Biochemist: How does the starting nanobody sit on its target, the bacterial HTH-type transcriptional regulator YczG?

Target: MTTMRELPHPATEDIRLPEVMHALSDEVRLELVRRLADGVEGNCTLLSGDIEIHKSTLSHHYRVLREAGVTRTRVDGRDRHIRLNREALDGRFPGLLDSVLHALHA

Starting nanobody: EVQLVESGGRLVRTGGSLRLSCAASGSISSLAFMGWFRQAPGKEREVVALIIGIGNIKWHADFVKGRFTISRDNAKNTVYLQMNSLKPEDTAVYYCAAHDAKERKLYWGQGTQVTVSS

Structure prediction before any mutation:
């Protein structure tokens, strides 16, 4: 029996710009976003395993991104897979994610 | 507490250009982002452009894209709005805003009037 679920995140219509901008206003969270956009597939170990910060701090960063609606997290057994919430962000704030990614690759 | 001081608003003709400035001071170490909002008479305040100091990340509302450009001088904690190709519809009071990450709220300046004549 296979069990898959998503952790709570805001519905698209509930995503608010100040919360998204707050989530993007941190160097660690921006690095996580950059890695997700570069196609690093997103269980937490692969995404952030070489980031040298405490596990609880990293878990906090994942939660901030998810609760703002910047990312979505799917749980598959004990694995957590994270991806950018691209369709929702592009729909709510056209151009925002592209501007972020452009700045990060400049 | 954060103090925001705007300047640069004035009367310009349609098609003209204008540059707004906003200097932030006080307890600014916890600011997440800054930006510009505007409010025309009888309308709700609306976001124009935002900038995150980290990475110099900018976002512009669709109705100003290609015409307005936000920028920031991090050393001076000053944010600018370069406004080109102005239209009468851009007439509004423009407010500087800064978001305090610790309190999770926006601070506002007093506003600067931009008037675009036909």
């Amino acid at each position: 029996m296979t069990t898959m679920r998503e952790l709570p995140h805001p519905a698209t219509e509930d995503i608010r710009l100040p919360e998204v901008m707050h989530a993007l206003s941190d160097e660690v969270r921006l690095e996580l976003v950059r890695r997700l956009a570069d196609g690093v597939e997103g269980n937490c170990t692969l995404l952030s395993g070489d980031i040298e910060i405490h596990k609880s701090t990293l878990s906090h960063h994942y939660r901030v991104l998810r609760e703002a609606g910047v990312t979505r997290t799917r749980v598959d057994g004990r694995d957590r897979h994270i991806r950018l919430n691209r369709e929702a962000l592009d729909g709510r704030f056209p151009g925002l994610l592209d501007s972020v990614l452009h700045a990060l690759h400049a | 507490e954060v103090q925001l001081v705007e300047s640069g608003g004035r009367l310009v003709r349609t098609g003209g250009s204008l540059r707004l400035s906003c200097a932030a001071s006080g307890s600014i170490s916890s600011l997440a982002f800054m930006g510009w909002f505007r409010q025309a008479p009888g309308k709700e305040r609306e976001v124009v452009a935002l900038i995150i100091g980290i990475g110099n990340i900018k976002w512009h509302a669709d109705f100003v894209k290609g015409r307005f450009t936000i920028s920031r001088d991090n050393a001076k904690n000053t944010v600018y709005l370069q406004m080109n190709s102005l239209k009468p519809e851009d007439t509004a009071v423009y407010y500087c805003a800064a978001h305090d990450a610790k309190e999770r709220k926006l601070y506002w300046g007093q506003g600067t009037q931009v008037t675009v004549s036909s």

Structural biologist: All structures and outcomes here are computed rather than measured. Numbering runs sequentially along each chain, without an antibody scheme.

The binder's CDR2 lays L50, I52, I54, I57 and W59 across a largely hydrophobic target surface that includes L17, M21, L24, L30, L96 and V100. Framework V47 also meets target L17. In CDR1, F33 covers target P18 and M21, while the A32 backbone hydrogen-bonds to target S25. From CDR3, H99 and R104 rest against target H22, and R104 forms a salt bridge with target E19.

Biochemist: With that as the current lead, what do the binder mutations L50W/A101G do?

Structural biologist: L50 sits against target L17 and M21, while A101 grazes target H22. The design scores far below the start, and no reliable pose emerges. Tryptophan may be too bulky for the leucine's space, though glycine could also loosen CDR3.

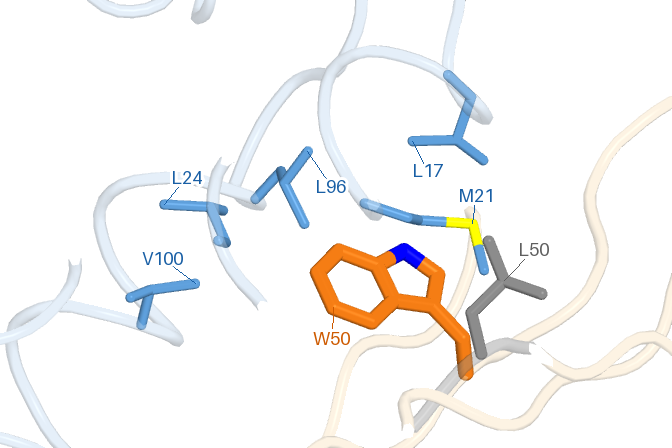
L50W near target L17, M21 and L96, with the old side chain gray, the new one orange and target residues blue. In every panel, a dashed line is a polar contact in that particular model; the discussion ignores those that don't recur across predictions.

Biochemist: What about G55L/R104H?

Structural biologist: G55 lies just within reach of target A103, and R104 pairs with target E19 beside H22. Predicted affinity is much lower, with the binder's placement uncertain. Leucine might strain a CDR2 turn that needs glycine's flexibility, but its effect cannot be separated from the histidine's.

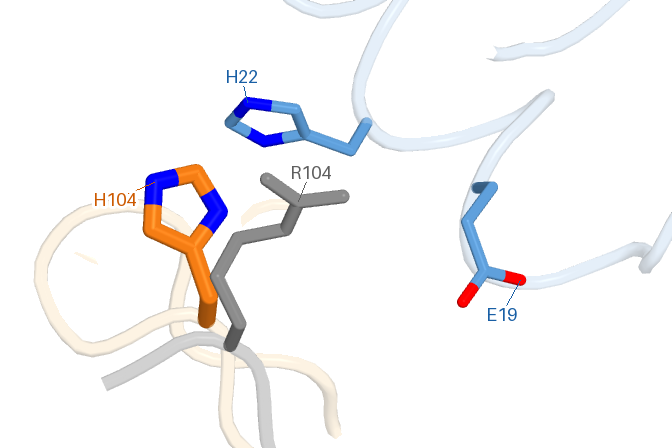
R104H with target E19 and H22.

Biochemist: And A101L/R104K?

Structural biologist: Both original residues meet target H22, A101 only faintly, and R104 supplies the salt bridge. The pair is predicted to be very damaging. There is no dependable pose to explain why, but keeping a positive charge at binder position 104 is evidently not enough here.

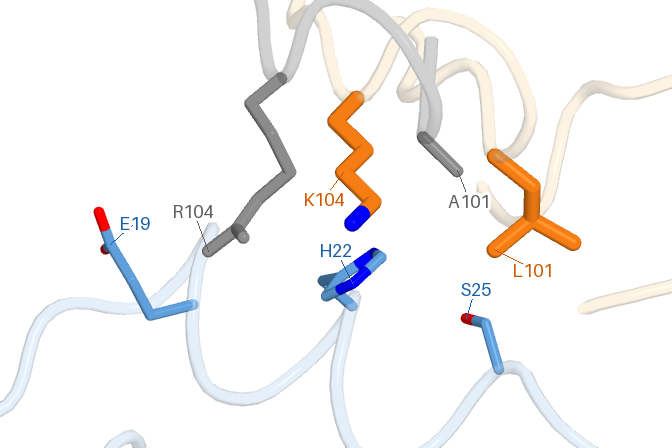
A101L/R104K with target E19, H22 and S25.

Biochemist: How does A32G/A101K fare?

Structural biologist: A32 makes the backbone hydrogen bond to target S25, and A101 skims target H22. This design scores above the start and becomes the current lead. G32 now only brushes S25, while K101 lies against H22. Lysine's long chain may offer the histidine ring more surface than alanine can, although either mutation could account for the gain.

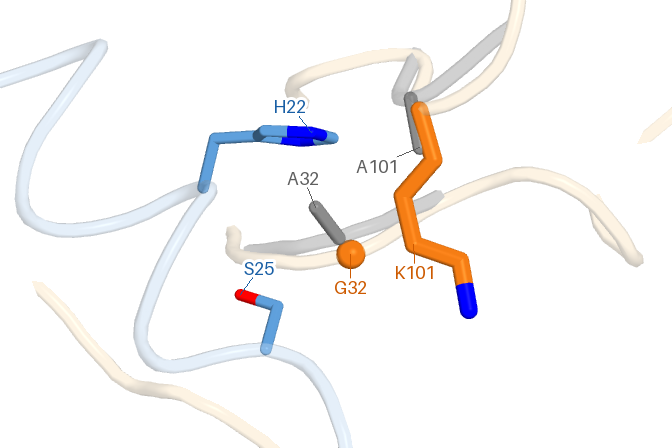
A32G/A101K with target H22 and S25.

Biochemist: Carrying those forward, what happens with F33Y/I52L?

Structural biologist: In the current lead, F33 covers target P18, M21 and H22, and I52 meets target M21, L24 and S25. The design is predicted to bind worse. Y33 loses the H22 contact and L52 the S25 contact, suggesting that this stretch of the target is sensitive to small changes in shape.

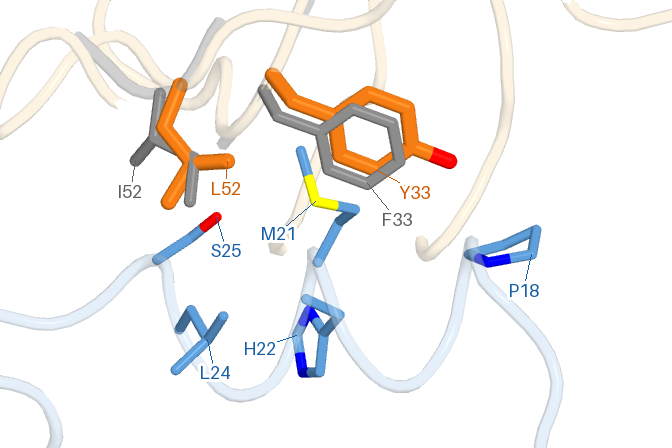
F33Y/I52L with target P18, M21, H22, L24 and S25.

Biochemist: What does F33E/K101H give?

Structural biologist: F33 spans target P18, M21 and H22, and K101 leans on that same histidine. The change is computed to be highly unfavorable, leaving no trustworthy pose. Burying a carboxylate against proline and methionine would probably be costly, whatever H101 contributes.

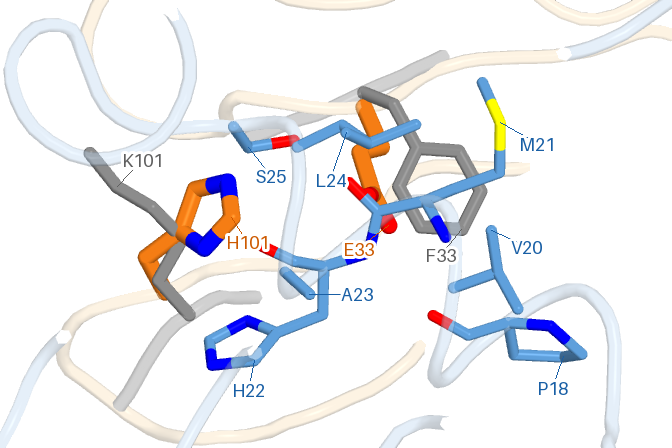
F33E/K101H laid onto the earlier design's pose, near target P18, M21 and H22.

Biochemist: How about G32P/I54L?

Structural biologist: G32 lightly contacts target S25, while I54 rests on target E27 and L30. This scores far below the current lead, and its placement is unresolved. Proline restricts the backbone and removes an amide hydrogen, which may disturb CDR1; leucine's different branching could matter too.

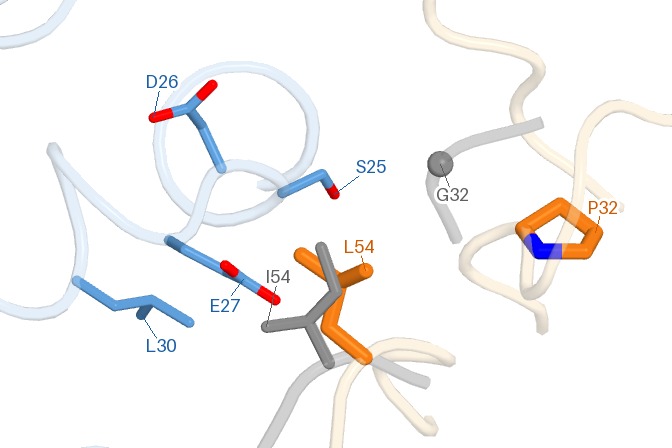
G32P/I54L with target S25, D26, E27 and L30.

Biochemist: And I57F/H99G?

Structural biologist: I57 nestles among target L30, V100 and A103, and binder H99 meets target H22. Predicted affinity is far lower, with no convincing arrangement of the complex. Phenylalanine may crowd one site while glycine removes side-chain support at the other.

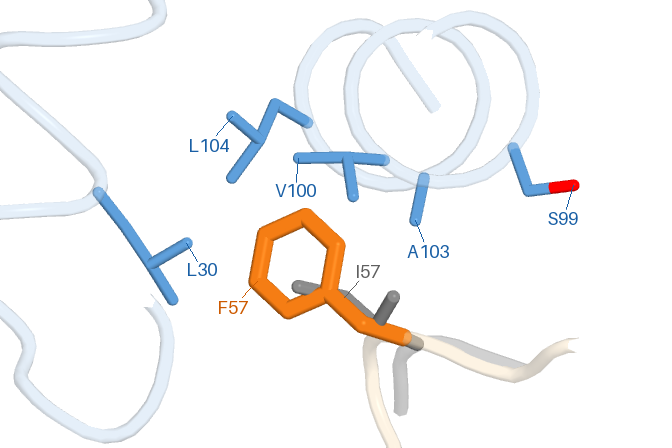
I57F laid onto the earlier design's pose, near target L30, V100 and A103.

Biochemist: What comes of I52L/R104N?

Structural biologist: I52 touches target M21, L24 and S25, and R104 engages target E19 and H22. The design is predicted to bind much worse. L52 again loses S25, N104 keeps H22 without the salt bridge, and binder K101 loses its contact with H22. The losses in two loops may compound each other.

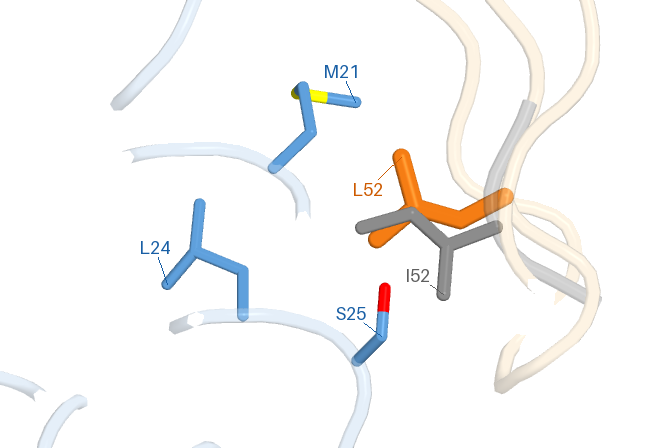
I52L with target M21, L24 and S25.

Biochemist: Where does F33I/W59Q land?

Structural biologist: F33 covers the patch around target M21. W59 lies against target L17 and L96 and hydrogen-bonds to the backbone of target P94. The pair scores far below the current lead and yields no credible pose. Removing both aromatic rings probably sacrifices broad nonpolar surfaces that the smaller replacements cannot supply.

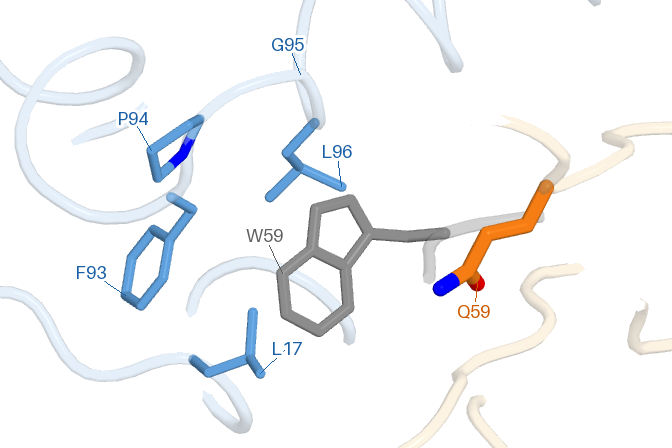
W59Q laid onto the earlier design's pose, near target L17, P94 and L96.

Biochemist: What is the prediction for I57D/K58G?

Structural biologist: I57 contacts target L30, V100 and A103, whereas K58 only grazes target S99 in the current lead. These mutations are predicted to be severely damaging, and the binding geometry is uncertain. Aspartate would plausibly be a poor partner for those nonpolar residues, and glycine may make the neighboring backbone too mobile.

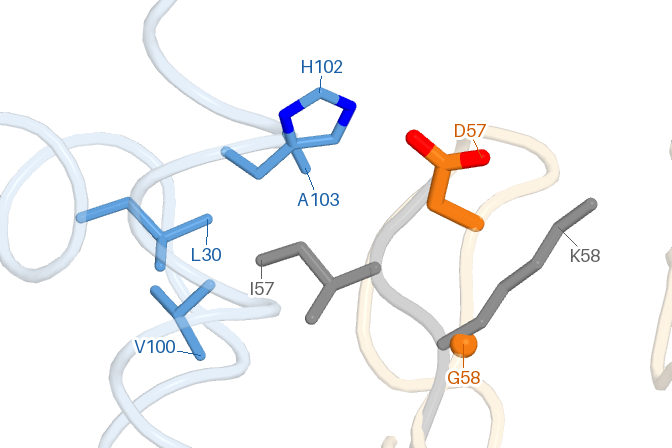
I57D/K58G laid onto the earlier design's pose, near target L30, V100 and A103.

Biochemist: And for G32D/W59M?

Structural biologist: G32 skims target S25, and W59 bridges target L17 and L96 while bonding to P94. The design is computed to be strongly unfavorable, without a settled pose. Methionine is hydrophobic but lacks tryptophan's flat ring and hydrogen-bond donor, which may matter alongside the new charge in CDR1.

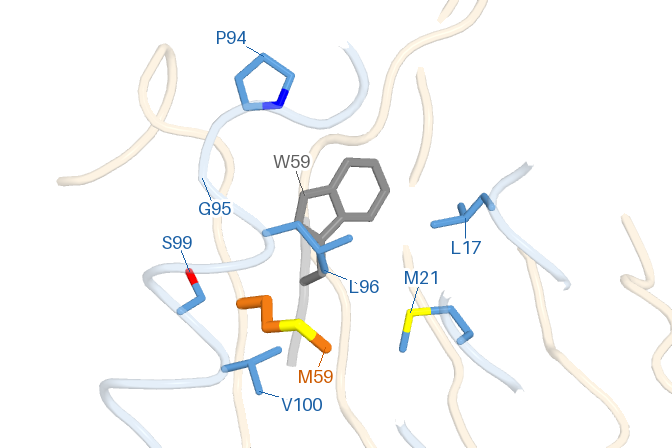
W59M with target L17, M21, P94 and L96.

Biochemist: What if the combination is W59M/K101N?

Structural biologist: W59 has those same contacts, and K101 rests on target H22. Predicted affinity is again much lower, and the binder cannot be placed reliably. The repetition casts suspicion on losing tryptophan, though neither design tests that alone.

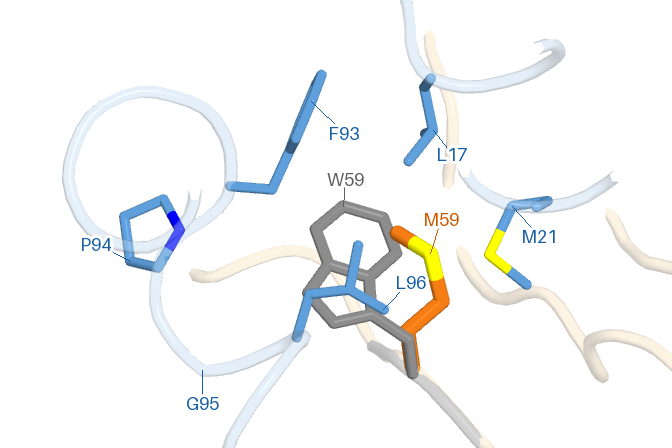
W59M laid onto the earlier design's pose, near target L17, F93, P94 and L96.

Biochemist: How does I52R/I57M compare?

Structural biologist: I52 sits on target M21, L24 and S25, and I57 on target L30, V100 and A103. It scores far below the current lead, with no well-defined complex. Arginine brings charge to a mostly nonpolar patch, and both replacements are more flexible than isoleucine, so either could spoil the fit.

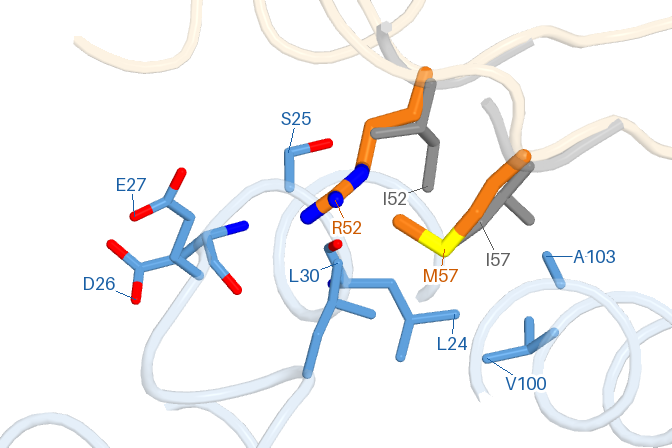
I52R/I57M laid onto the earlier design's pose, near target L24, S25, L30 and V100.

Biochemist: What about F33Y/R104N?

Structural biologist: F33 meets target P18, M21 and H22, while R104 reaches target E19 and H22. The design is predicted to bind worse. Y33 keeps the ring's contacts and adds a hydrogen bond to the P18 backbone, but N104 hardly reaches either partner. The added bond may not make up for what the shorter asparagine gives away.

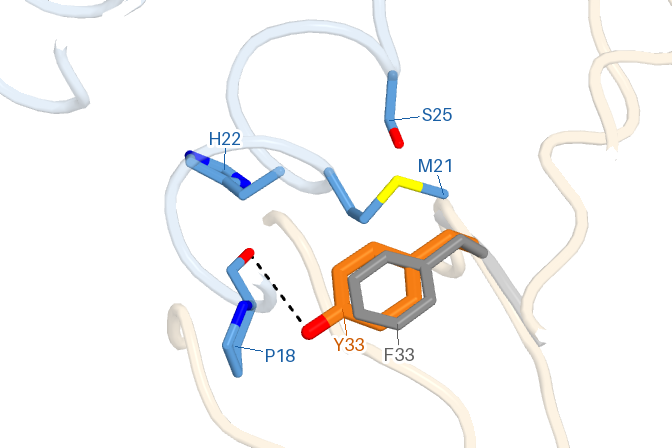
F33Y with target P18, M21, H22 and S25.

Biochemist: And I52F/W59R?

Structural biologist: I52 occupies the patch around target L24, and W59 contacts target L17, P94 and L96. The pair is computed to be unfavorable. The binder adopts a different pose, with F52 against target G49 and D50, and R59 touching G49 and hydrogen-bonding to its backbone. The move suggests that the original site accommodates this pair poorly.

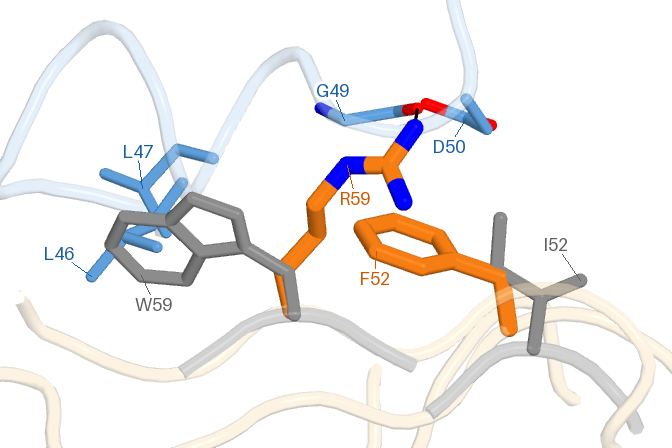
I52F/W59R with the old binder laid onto the new pose, near target L46, L47, G49 and D50.

Biochemist: What does L50M/I54F do?

Structural biologist: L50 touches target L17 and M21, and I54 touches target E27 and L30. Predicted affinity is far lower. M50 retains M21 but loses L17, while F54 keeps L30 and trades E27 for target S25 and D26. Both replacements remain hydrophobic, so shape is the likelier problem.

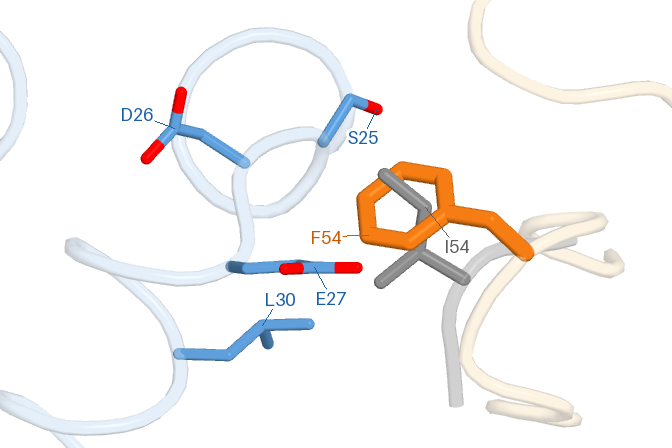
I54F with target S25, D26, E27 and L30.

Biochemist: How does G53V/R104H fare?

Structural biologist: G53 has no consistent contact with the target, and R104 forms the salt bridge to target E19 while resting on H22. This design scores far above the current lead and replaces it. H104 hydrogen-bonds to E19 and stays against H22, while V53 still has no regular target partner. Elsewhere, the G32 backbone bonds to target S25 and W59 gains target F93 and G95, though K101 loses H22.

Valine may shape CDR2 so that the binder seats better. Because R104H also appears in the poorly scoring design with G55L, its value may depend on context, and neither mutation earns the credit alone.

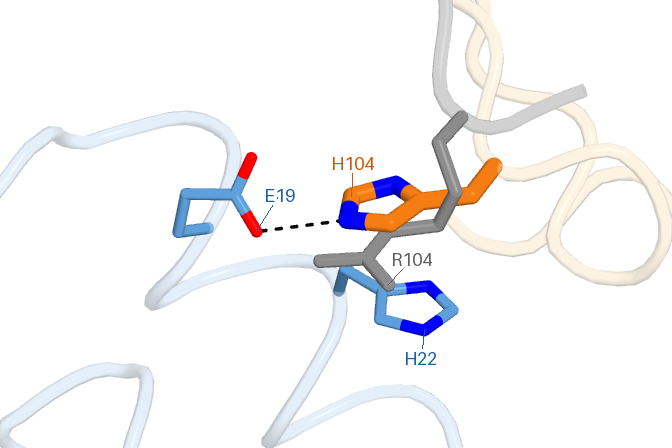
R104H beside target E19 and H22.

Biochemist: From that design, what does I57M/L106I give?

Structural biologist: I57 meets target L30, V100 and A103, and L106 just brushes target P18. The pair is predicted to be very damaging. Both replacements keep those contacts; binder H99 gains a hydrogen bond to target H22, and W59 loses target G95. These small shifts do not explain so large a drop.

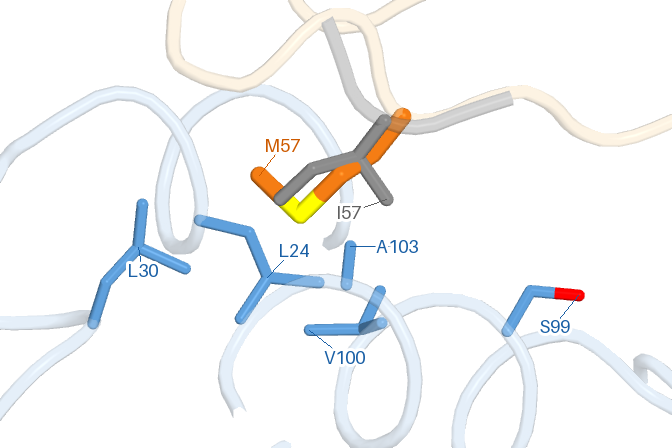
I57M with target L24, L30, V100 and A103.

Biochemist: Which design comes out best overall?

Structural biologist: The one carrying A32G/G53V/A101K/R104H. It scores far above the start, and its interface is predicted with confidence.

Final nanobody: EVQLVESGGRLVRTGGSLRLSCAASGSISSLGFMGWFRQAPGKEREVVALIIVIGNIKWHADFVKGRFTISRDNAKNTVYLQMNSLKPEDTAVYYCAAHDKKEHKLYWGQGTQVTVSS

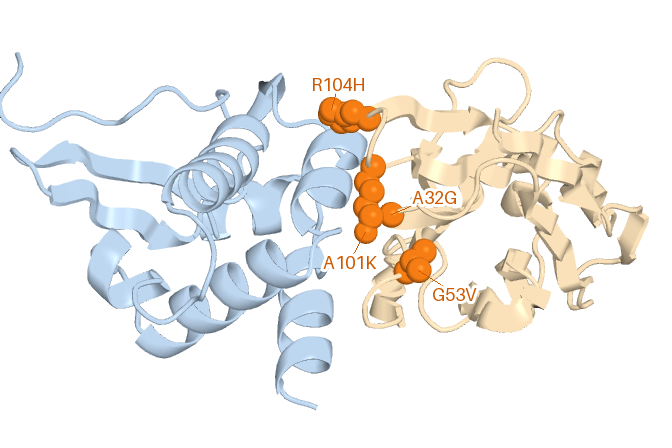
The whole final complex, with the target pale blue, the binder pale orange and side chains that differ from the start as orange spheres.

Biochemist: So what does this target want from a binder?

Structural biologist: The predictions favor a closely fitted hydrophobic center. That means binder F33 over target P18 and M21, V47 and L50 against target L17, I52 against target M21 and L24, and I57 among target L30, V100 and A103. Binder I54 borders target D26 and E27, while W59 offers a broad ring to target L17, F93, G95 and L96, plus a hydrogen bond to the P94 backbone.

Around that center, they favor polar partners: the backbone of a small residue at binder position 32 for target S25, binder H99 against target H22, and a side chain at 104 that reaches both target E19 and H22. Histidine serves there in the company of V53, so a salt bridge appears optional.

They disfavor designs that put charge into the hydrophobic center, enlarge or reshape its aliphatic residues, or replace W59. Since every mutation comes paired with another, these preferences for single positions remain inferences.